Q: How can a nanobody grip a surface where water-loving glutamines and charged side chains sit among oily leucines? The target is the MPN domain of UPF0758 protein AB57_3420 from Acinetobacter baumannii.

Target: SLHSSHLVLDYLRYELKGEKQEVFAVLCLDAELRKLHFKKLFFGSVQHCAVSVNQTLRYALQQHACQLVIAHNHPFGSPQPSPEDIKLTQQLEQACQLVEIRLLDHFIISPEGSFSFAEQQLL

Starting nanobody: EVQLVESGGGLVQPGGSLRLSCAASGFTFSSYAMSWVRQAPGKGLEWIGRINVIGLTTYNPSLQSLVTISRDNSKNTLYLQMNSLRAEDTATYYCARRKYFLFRMEYWGQGTTVTVSS

A model of the two together, with the target as the first chain:
Amino acid sequence: SLHSSHLVLDYLRYELKGEKQEVFAVLCLDAELRKLHFKKLFFGSVQHCAVSVNQTLRYALQQHACQLVIAHNHPFGSPQPSPEDIKLTQQLEQACQLVEIRLLDHFIISPEGSFSFAEQQLL
Amino acid sequence: EVQLVESGGGLVQPGGSLRLSCAASGFTFSSYAMSWVRQAPGKGLEWIGRINVIGLTTYNPSLQSLVTISRDNSKNTLYLQMNSLRAEDTATYYCARRKYFLFRMEYWGQGTTVTVSS
């Protein structure tokens, strides 16, 4: 069970460690915070606007997620979110609400550390 | 000590509007995302929405057209504007602050009661 933020963060660090490009991933959870599935959905530069709200929600619904954690890495540099990261997070949270999925957090993982949107009060 | 005190509730006619306030003290208000929730008589809690530290809002989709959340950091006050009120909006309304822990809210006010009736 992934019932605390540091357990979730440790898991995501493990899964995203060593990725040499930006990767956006989704962790699907049931109502009791058990892991249902984890998937790296999108690869490539953030400036390509590769992340699809539609495909993220489609995947989450296919896995019967009640709760969702999203994550991506910054292969180099700071884990601080870009303005695009903030906008995407807001869009995903609103979309999740429409289909009764709770977006719990968005983590950014980098060699310099990590950033939690929920801990930083951006969610 | 963290305190959240809601006010502005009362009796309002259907179709009316009301603005609720939440006075915050005991913490640095501008550093926290804040939420509104409500509880209709005999029902469970219903989340209304949240405003984050940069002013972005996310709403319960079923209430989105009826409510607007705002904050005034200079007054340590959270607001809920409600419009086009209906009888089903009768409830006790609470403001809440989320704790560091991802999965639970930490602090609630005592609530302010809104009654919508003819």

A: It has to cover nonpolar surface while leaving buried polar groups with partners. All structures and effects here come from computation, not experiment. Numbering is sequential along each chain, with no antibody scheme, and each mutant is built on and compared with the baseline, the best design so far.

Q: Describe the predicted binding consequence of p.Thr58Leu/p.Tyr100Gly/p.Phe103Tyr or two.

A: Large improvement, so this becomes the baseline. In the binder's CDR2 loop, Leu58 gives up threonine's hydrogen bond to target Glu93 but extends its packing from Glu93 and Gln94 to Gln97. In CDR3, Gly100 removes a ring with no steady contact, Tyr103 moves from target His3, Ser4 and Leu33 to Arg102, and Phe101 gains target Ser4. The loop may settle better, though no substitution can be credited alone.

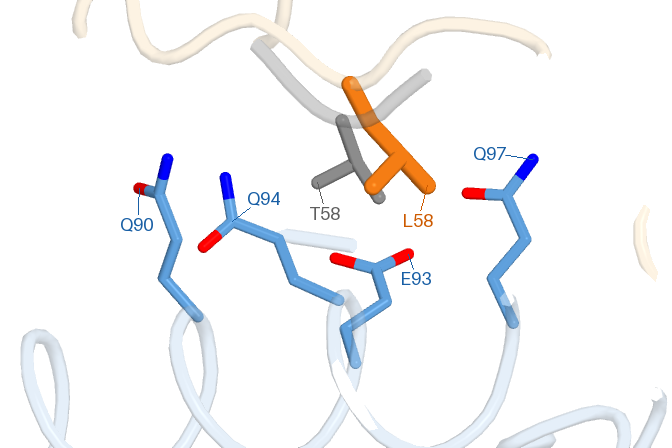
Binder p.Thr58Leu is shown with the old side chain gray, the new one orange, and target Gln90, Glu93, Gln94 and Gln97 blue. Throughout, dashed lines are the polar contacts of just the one model drawn; the description keeps to bonds found in a majority of the models.

Q: Consider p.Tyr32Phe/p.Asn52Gln/p.Tyr59Trp/p.Arg98His. Does it raise, lower or preserve binding?

A: It lowers predicted binding sharply, and no reliable complex emerges. In the baseline, binder Asn52 and Arg98 hydrogen-bond to the backbone of target Leu122 and Leu123, respectively. Changing their reach may break those bonds.

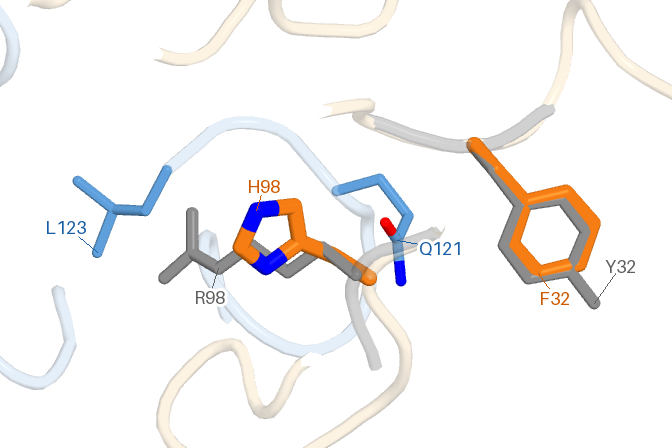
Binder p.Arg98His and p.Tyr32Phe are laid onto the baseline pose beside target Gln121 and Leu123.

Q: Does p.Ser31Lys/p.Leu56Ser/p.Arg98Asn weaken or strengthen binding?

A: Neither; predicted binding is about steady, and the baseline stays. Binder Asn98 loses arginine's hold on target Leu123, suggesting that contact is dispensable. Binder Ser56 still rests against target Gln90, position 31 remains peripheral, and Thr57 shifts its backbone hydrogen bond from target Gln90 to Gln94.

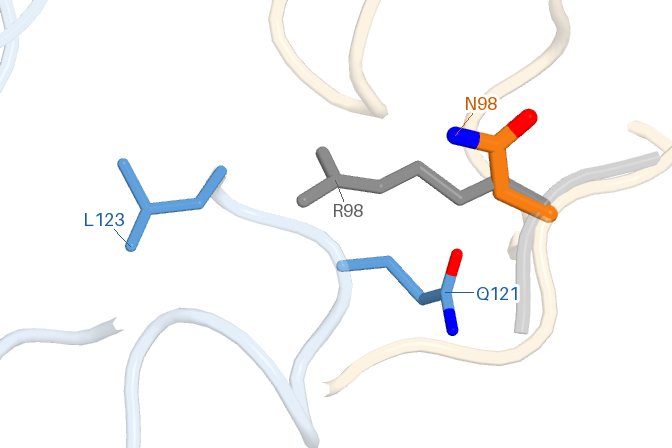
Binder p.Arg98Asn appears with target Gln121 and Leu123.

Q: What happens to binding in the p.Ala33Asn/p.Arg50Leu/p.Tyr103Glu mutant?

A: It is predicted to fall steeply, with no dependable placement on the target. Binder Leu50 cannot keep arginine's salt bridge to target Glu93, and Glu103 removes the ring lying against target Arg102. Either loss could matter, as could crowding at binder position 33.

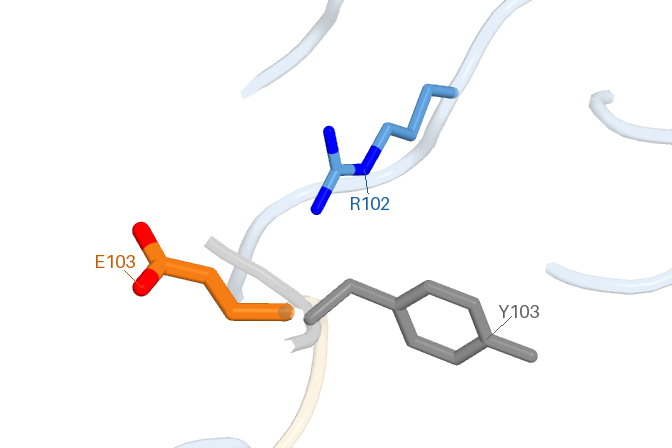
Binder p.Tyr103Glu is overlaid on the baseline pose near target Arg102.

Q: Briefly, what is the predicted consequence of p.Arg50Gly/p.Arg98Lys/p.Leu102Ile?

A: Severe decline, and the binding geometry is uncertain. Binder Gly50 has no side chain to pair with target Glu93 or cover Leu123. The different branching of binder Ile102 might also disturb packing against target Leu33 and Leu104.

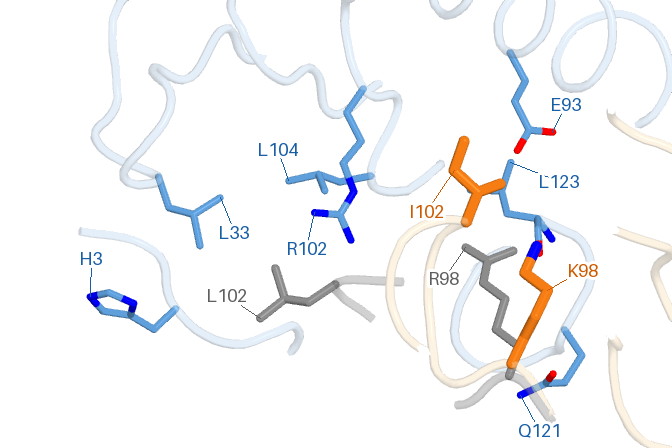
Binder p.Leu102Ile and p.Arg98Lys are laid onto the baseline pose near target Leu33, Arg102, Leu104 and Leu123.

Q: Take p.Arg50Ile/p.Val53Tyr/p.Leu58Ile/p.Gly100Glu. Does it raise, lower or preserve binding?

A: It greatly lowers computed binding, leaving no trustworthy pose. The salt bridge to target Glu93 is again unavailable. Binder Val53 also pairs backbone to backbone with target Gln121, a close approach that a bulky tyrosine might obstruct.

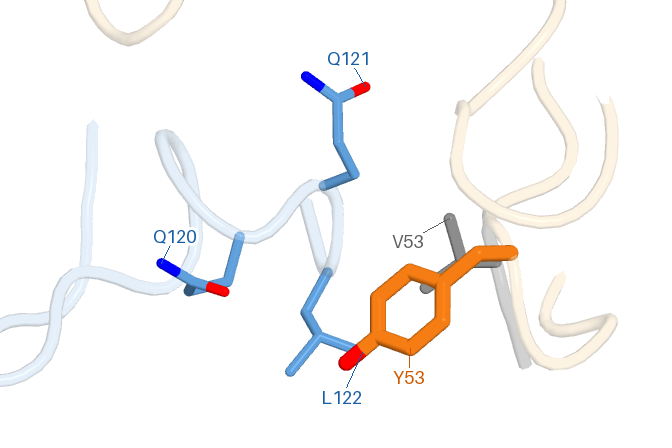
Binder p.Val53Tyr is superimposed on the baseline pose beside target Gln120, Gln121 and Leu122.

Q: Does p.Tyr32Asp/p.Leu58Tyr/p.Tyr59Lys weaken or strengthen binding?

A: It weakens predicted binding greatly, and the pose is unresolved. Binder Leu58 lies along the target helix bearing Glu93, Gln94 and Gln97, where tyrosine may be too large. The two replaced binder tyrosines only graze the target, so their contacts explain little.

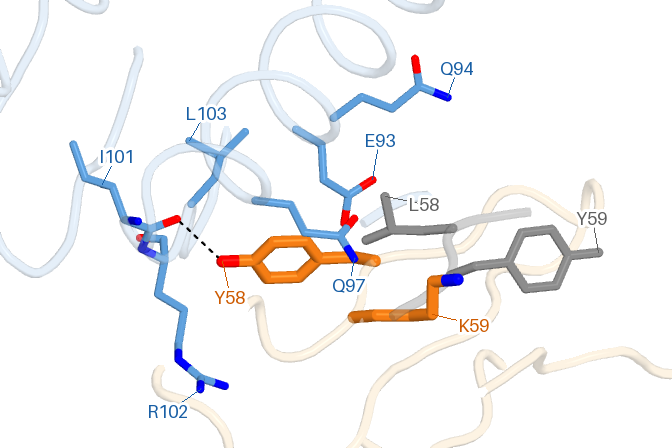
Binder p.Leu58Tyr and p.Tyr59Lys appear with target Glu93, Gln94 and Gln97.

Q: What happens to binding with p.Asn52Leu/p.Gly100Met/p.Tyr103Arg?

A: It is expected to drop sharply, and no convincing complex forms. The side chain of binder Leu52 cannot hydrogen-bond to target Leu122. Binder Met100 adds bulk, while Arg103 would bring positive charge near target Arg102, possibly repelling it.

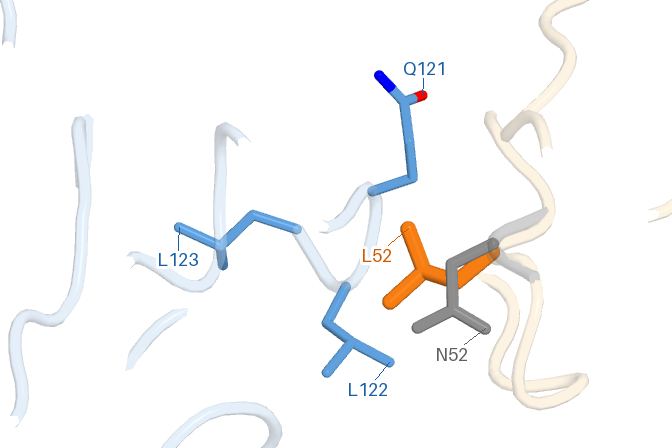
Binder p.Asn52Leu is laid onto the baseline pose near target Gln121, Leu122 and Leu123.

Q: Sum up the predicted binding effect of p.Tyr32Leu/p.Arg98Tyr/p.Gly100Glu/p.Tyr103Thr.

A: Steep decline, without a reliable pose. Binder Thr103 offers target Arg102 less surface than a ring does, and Glu100 may restrict CDR3's shape. Losing binder Arg98 is tolerated in an earlier mutant, though tyrosine there could bring its own problems.

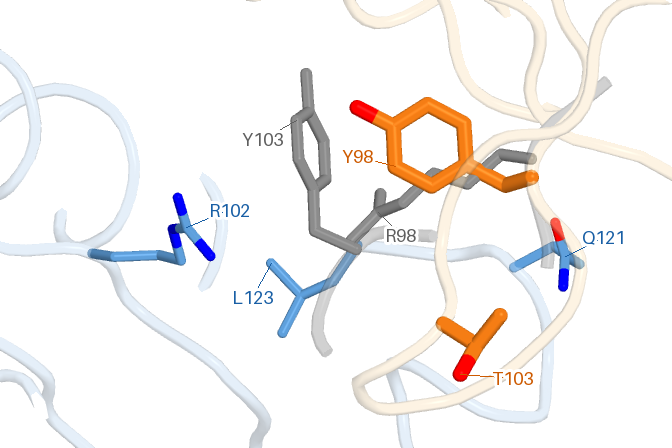
Binder p.Arg98Tyr and p.Tyr103Thr are drawn with target Arg102, Gln121 and Leu123.

Q: Consider p.Val53Ile/p.Leu56Ser/p.Arg98Asn/p.Leu102Pro. Is binding raised, lowered or preserved?

A: Raised, by prediction, and all four substitutions enter the baseline. Binder Ile53 keeps valine's contacts with target Gln121 and Leu122. Binder Pro102 retains target Leu33 but gives up Leu104 and a backbone hydrogen bond to Arg102. Binder Ser56 and Asn98 behave as in the earlier neutral mutant, with Thr57 again switching to target Gln94. That points tentatively to isoleucine's extra surface or proline's stiffening of CDR3; the contacts alone do not explain the gain.

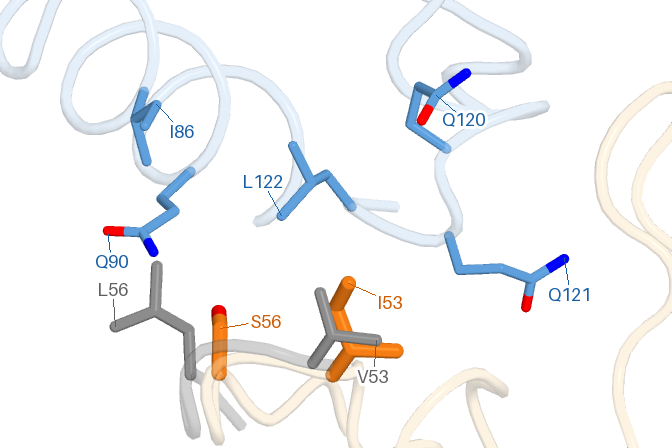
Binder p.Val53Ile and p.Leu56Ser appear with target Ile86, Gln90, Gln121 and Leu122.

Q: Does p.Arg50Glu/p.Thr57His/p.Asn98Pro/p.Gly100Leu weaken or strengthen binding?

A: It weakens modelled binding severely, with no settled arrangement. Binder Glu50 would face target Glu93 with a like charge, probably turning attraction into repulsion. Binder Pro98 and Leu100 could also distort CDR3.

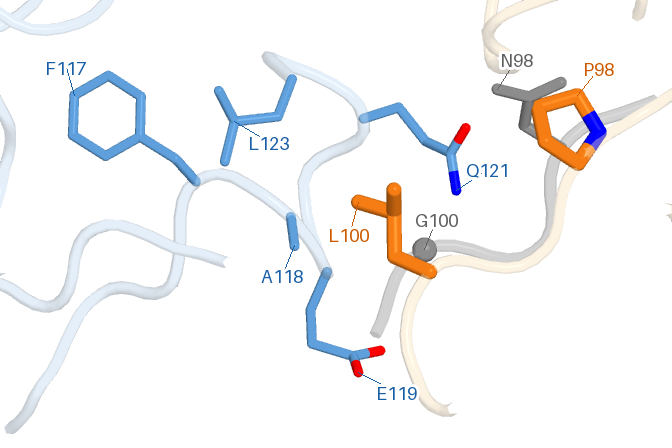
Binder p.Gly100Leu and p.Asn98Pro are overlaid on the baseline pose near target Ala118, Glu119 and Gln121.

Q: What happens to binding in p.Ile53Asn/p.Leu58Asn/p.Phe101Lys?

A: It is predicted to go far down, and the pose is in doubt. Three nonpolar contact residues become polar together. In the baseline, binder Phe101 nestles among target Ser4, Ser5, Val8, Leu104 and Asp105, a patch that a charged, flexible lysine probably fills poorly.

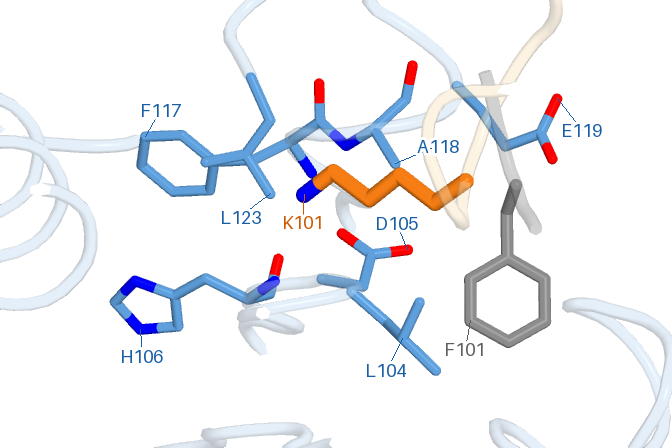
Binder p.Phe101Lys is laid onto the baseline pose beside target Leu104, Asp105 and Glu119.

Q: Describe the predicted binding consequence of p.Ser31His/p.Phe101Lys/p.Pro102Phe.

A: Decline. Binder Lys101 only brushes target Ser5 and Glu119, while Phe102 takes over the packing against target Ser4, Ser5, Val8 and Leu104. Binder Tyr59 and Gly100 gain backbone hydrogen bonds to target Gln97 and Glu119, respectively, and binder His31 stays peripheral. The neighboring ring may partly compensate, suggesting that this patch favors a hydrophobic occupant.

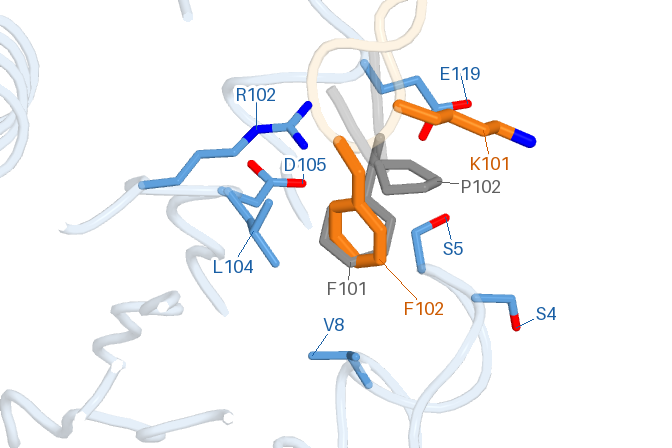
Binder p.Phe101Lys and p.Pro102Phe are shown with target Ser4, Ser5, Val8, Leu104 and Glu119.

Q: Take p.Arg50Ile/p.Leu58Tyr/p.Tyr59Thr. Does it raise, lower or preserve binding?

A: It lowers predicted binding greatly, with no credible docking. Binder Ile50 cannot pair with target Glu93, and Tyr58 may crowd the same helix. Both occur in other poor mutants, but never alone.

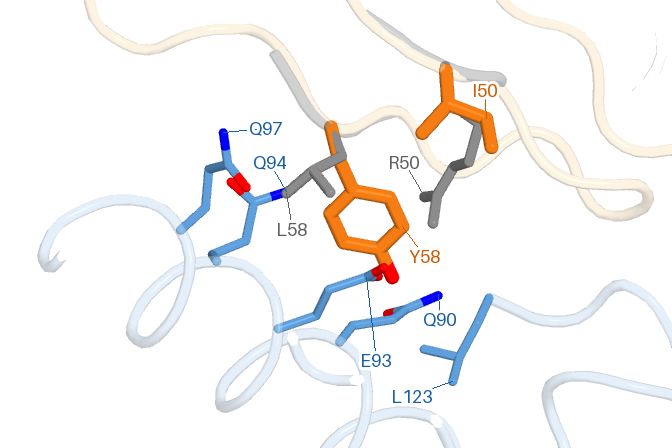
Binder p.Leu58Tyr and p.Arg50Ile are superimposed on the baseline pose near target Glu93, Gln94, Gln97 and Leu123.

Q: Does p.Tyr32Gln/p.Ala33Leu/p.Gly100His/p.Tyr103Asp weaken or strengthen binding?

A: It weakens computed binding sharply. Binder Leu33 adds packing against target Gln121 and Leu123, as His100 does against target Ala118 and Glu119. However, binder Asp103 nearly loses target Arg102 despite their opposite charges, Arg50 loses target Leu123, and Phe101 loses target Asp105 and its backbone bond to Glu119. The added bulk may displace more useful contacts.

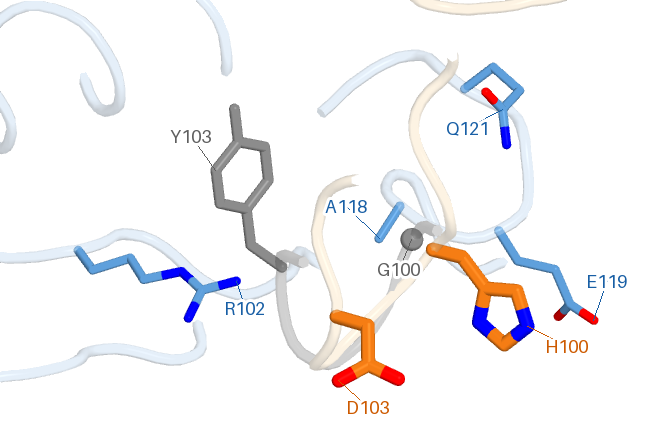
Binder p.Gly100His and p.Tyr103Asp appear with target Arg102, Ala118, Glu119 and Gln121.

Q: What happens to binding with p.Ser31Ala/p.Asn52Tyr/p.Phe101Ile/p.Tyr103Asp?

A: It is expected to fall greatly, and no reliable pose results. CDR3 loses both rings that lie against the target, and binder Tyr52 probably cannot reproduce asparagine's short hydrogen-bonding reach to target Leu122.

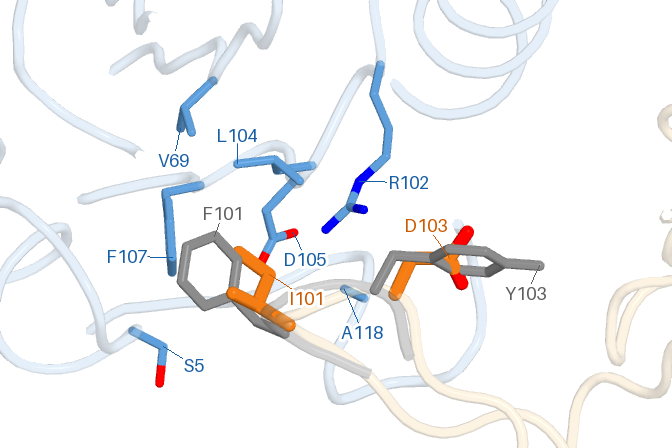
Binder p.Phe101Ile and p.Tyr103Asp are drawn with target Ser5, Arg102, Leu104 and Asp105.

Q: Which design is best overall?

A: The one carrying p.Val53Ile/p.Leu56Ser/p.Thr58Leu/p.Arg98Asn/p.Tyr100Gly/p.Leu102Pro/p.Phe103Tyr. Its predicted binding is far better than the starting nanobody's, with moderate confidence in the interface.

Its sequence: EVQLVESGGGLVQPGGSLRLSCAASGFTFSSYAMSWVRQAPGKGLEWIGRINIIGSTLYNPSLQSLVTISRDNSKNTLYLQMNSLRAEDTATYYCARNKGFPYRMEYWGQGTTVTVSS

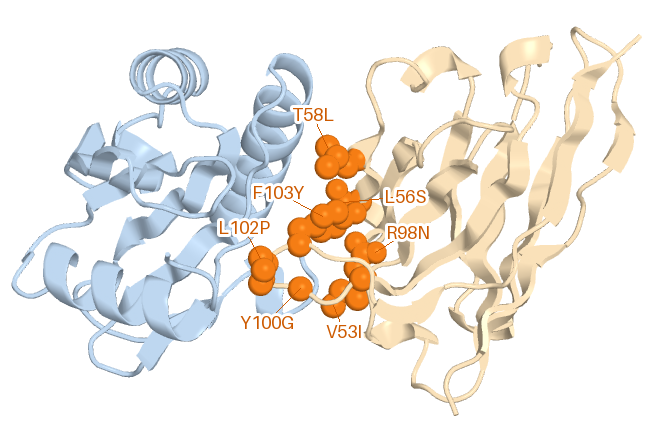
The whole complex shows the target pale blue and the binder pale orange, with side chains that differ from the start as orange spheres.

Q: What does this target want from a binder?

A: The predictions favor a few polar anchors surrounded by well-fitted packing. Binder Arg50 supplies a positive charge for target Glu93, Asn52 a short amide for the backbone of target Leu122, and the backbones of Ala33 and Ile53 hold target Gln121. Binder Ile53 and Ile54 cover target Leu122, while binder Leu58, Trp47 and Pro61 meet the helix around target Gln97. In CDR3, the favored pattern is a tiny Gly100, an aromatic Phe101 by target Val8 and Leu104, Pro102 against target Leu33, and Tyr103's ring against target Arg102.

They disfavor losing the anchors at binder positions 50 and 52, adding bulk at 33, 58 or 100, and replacing the rings at 101 and 103. Because every mutant combines substitutions, each of these preferences remains an inference.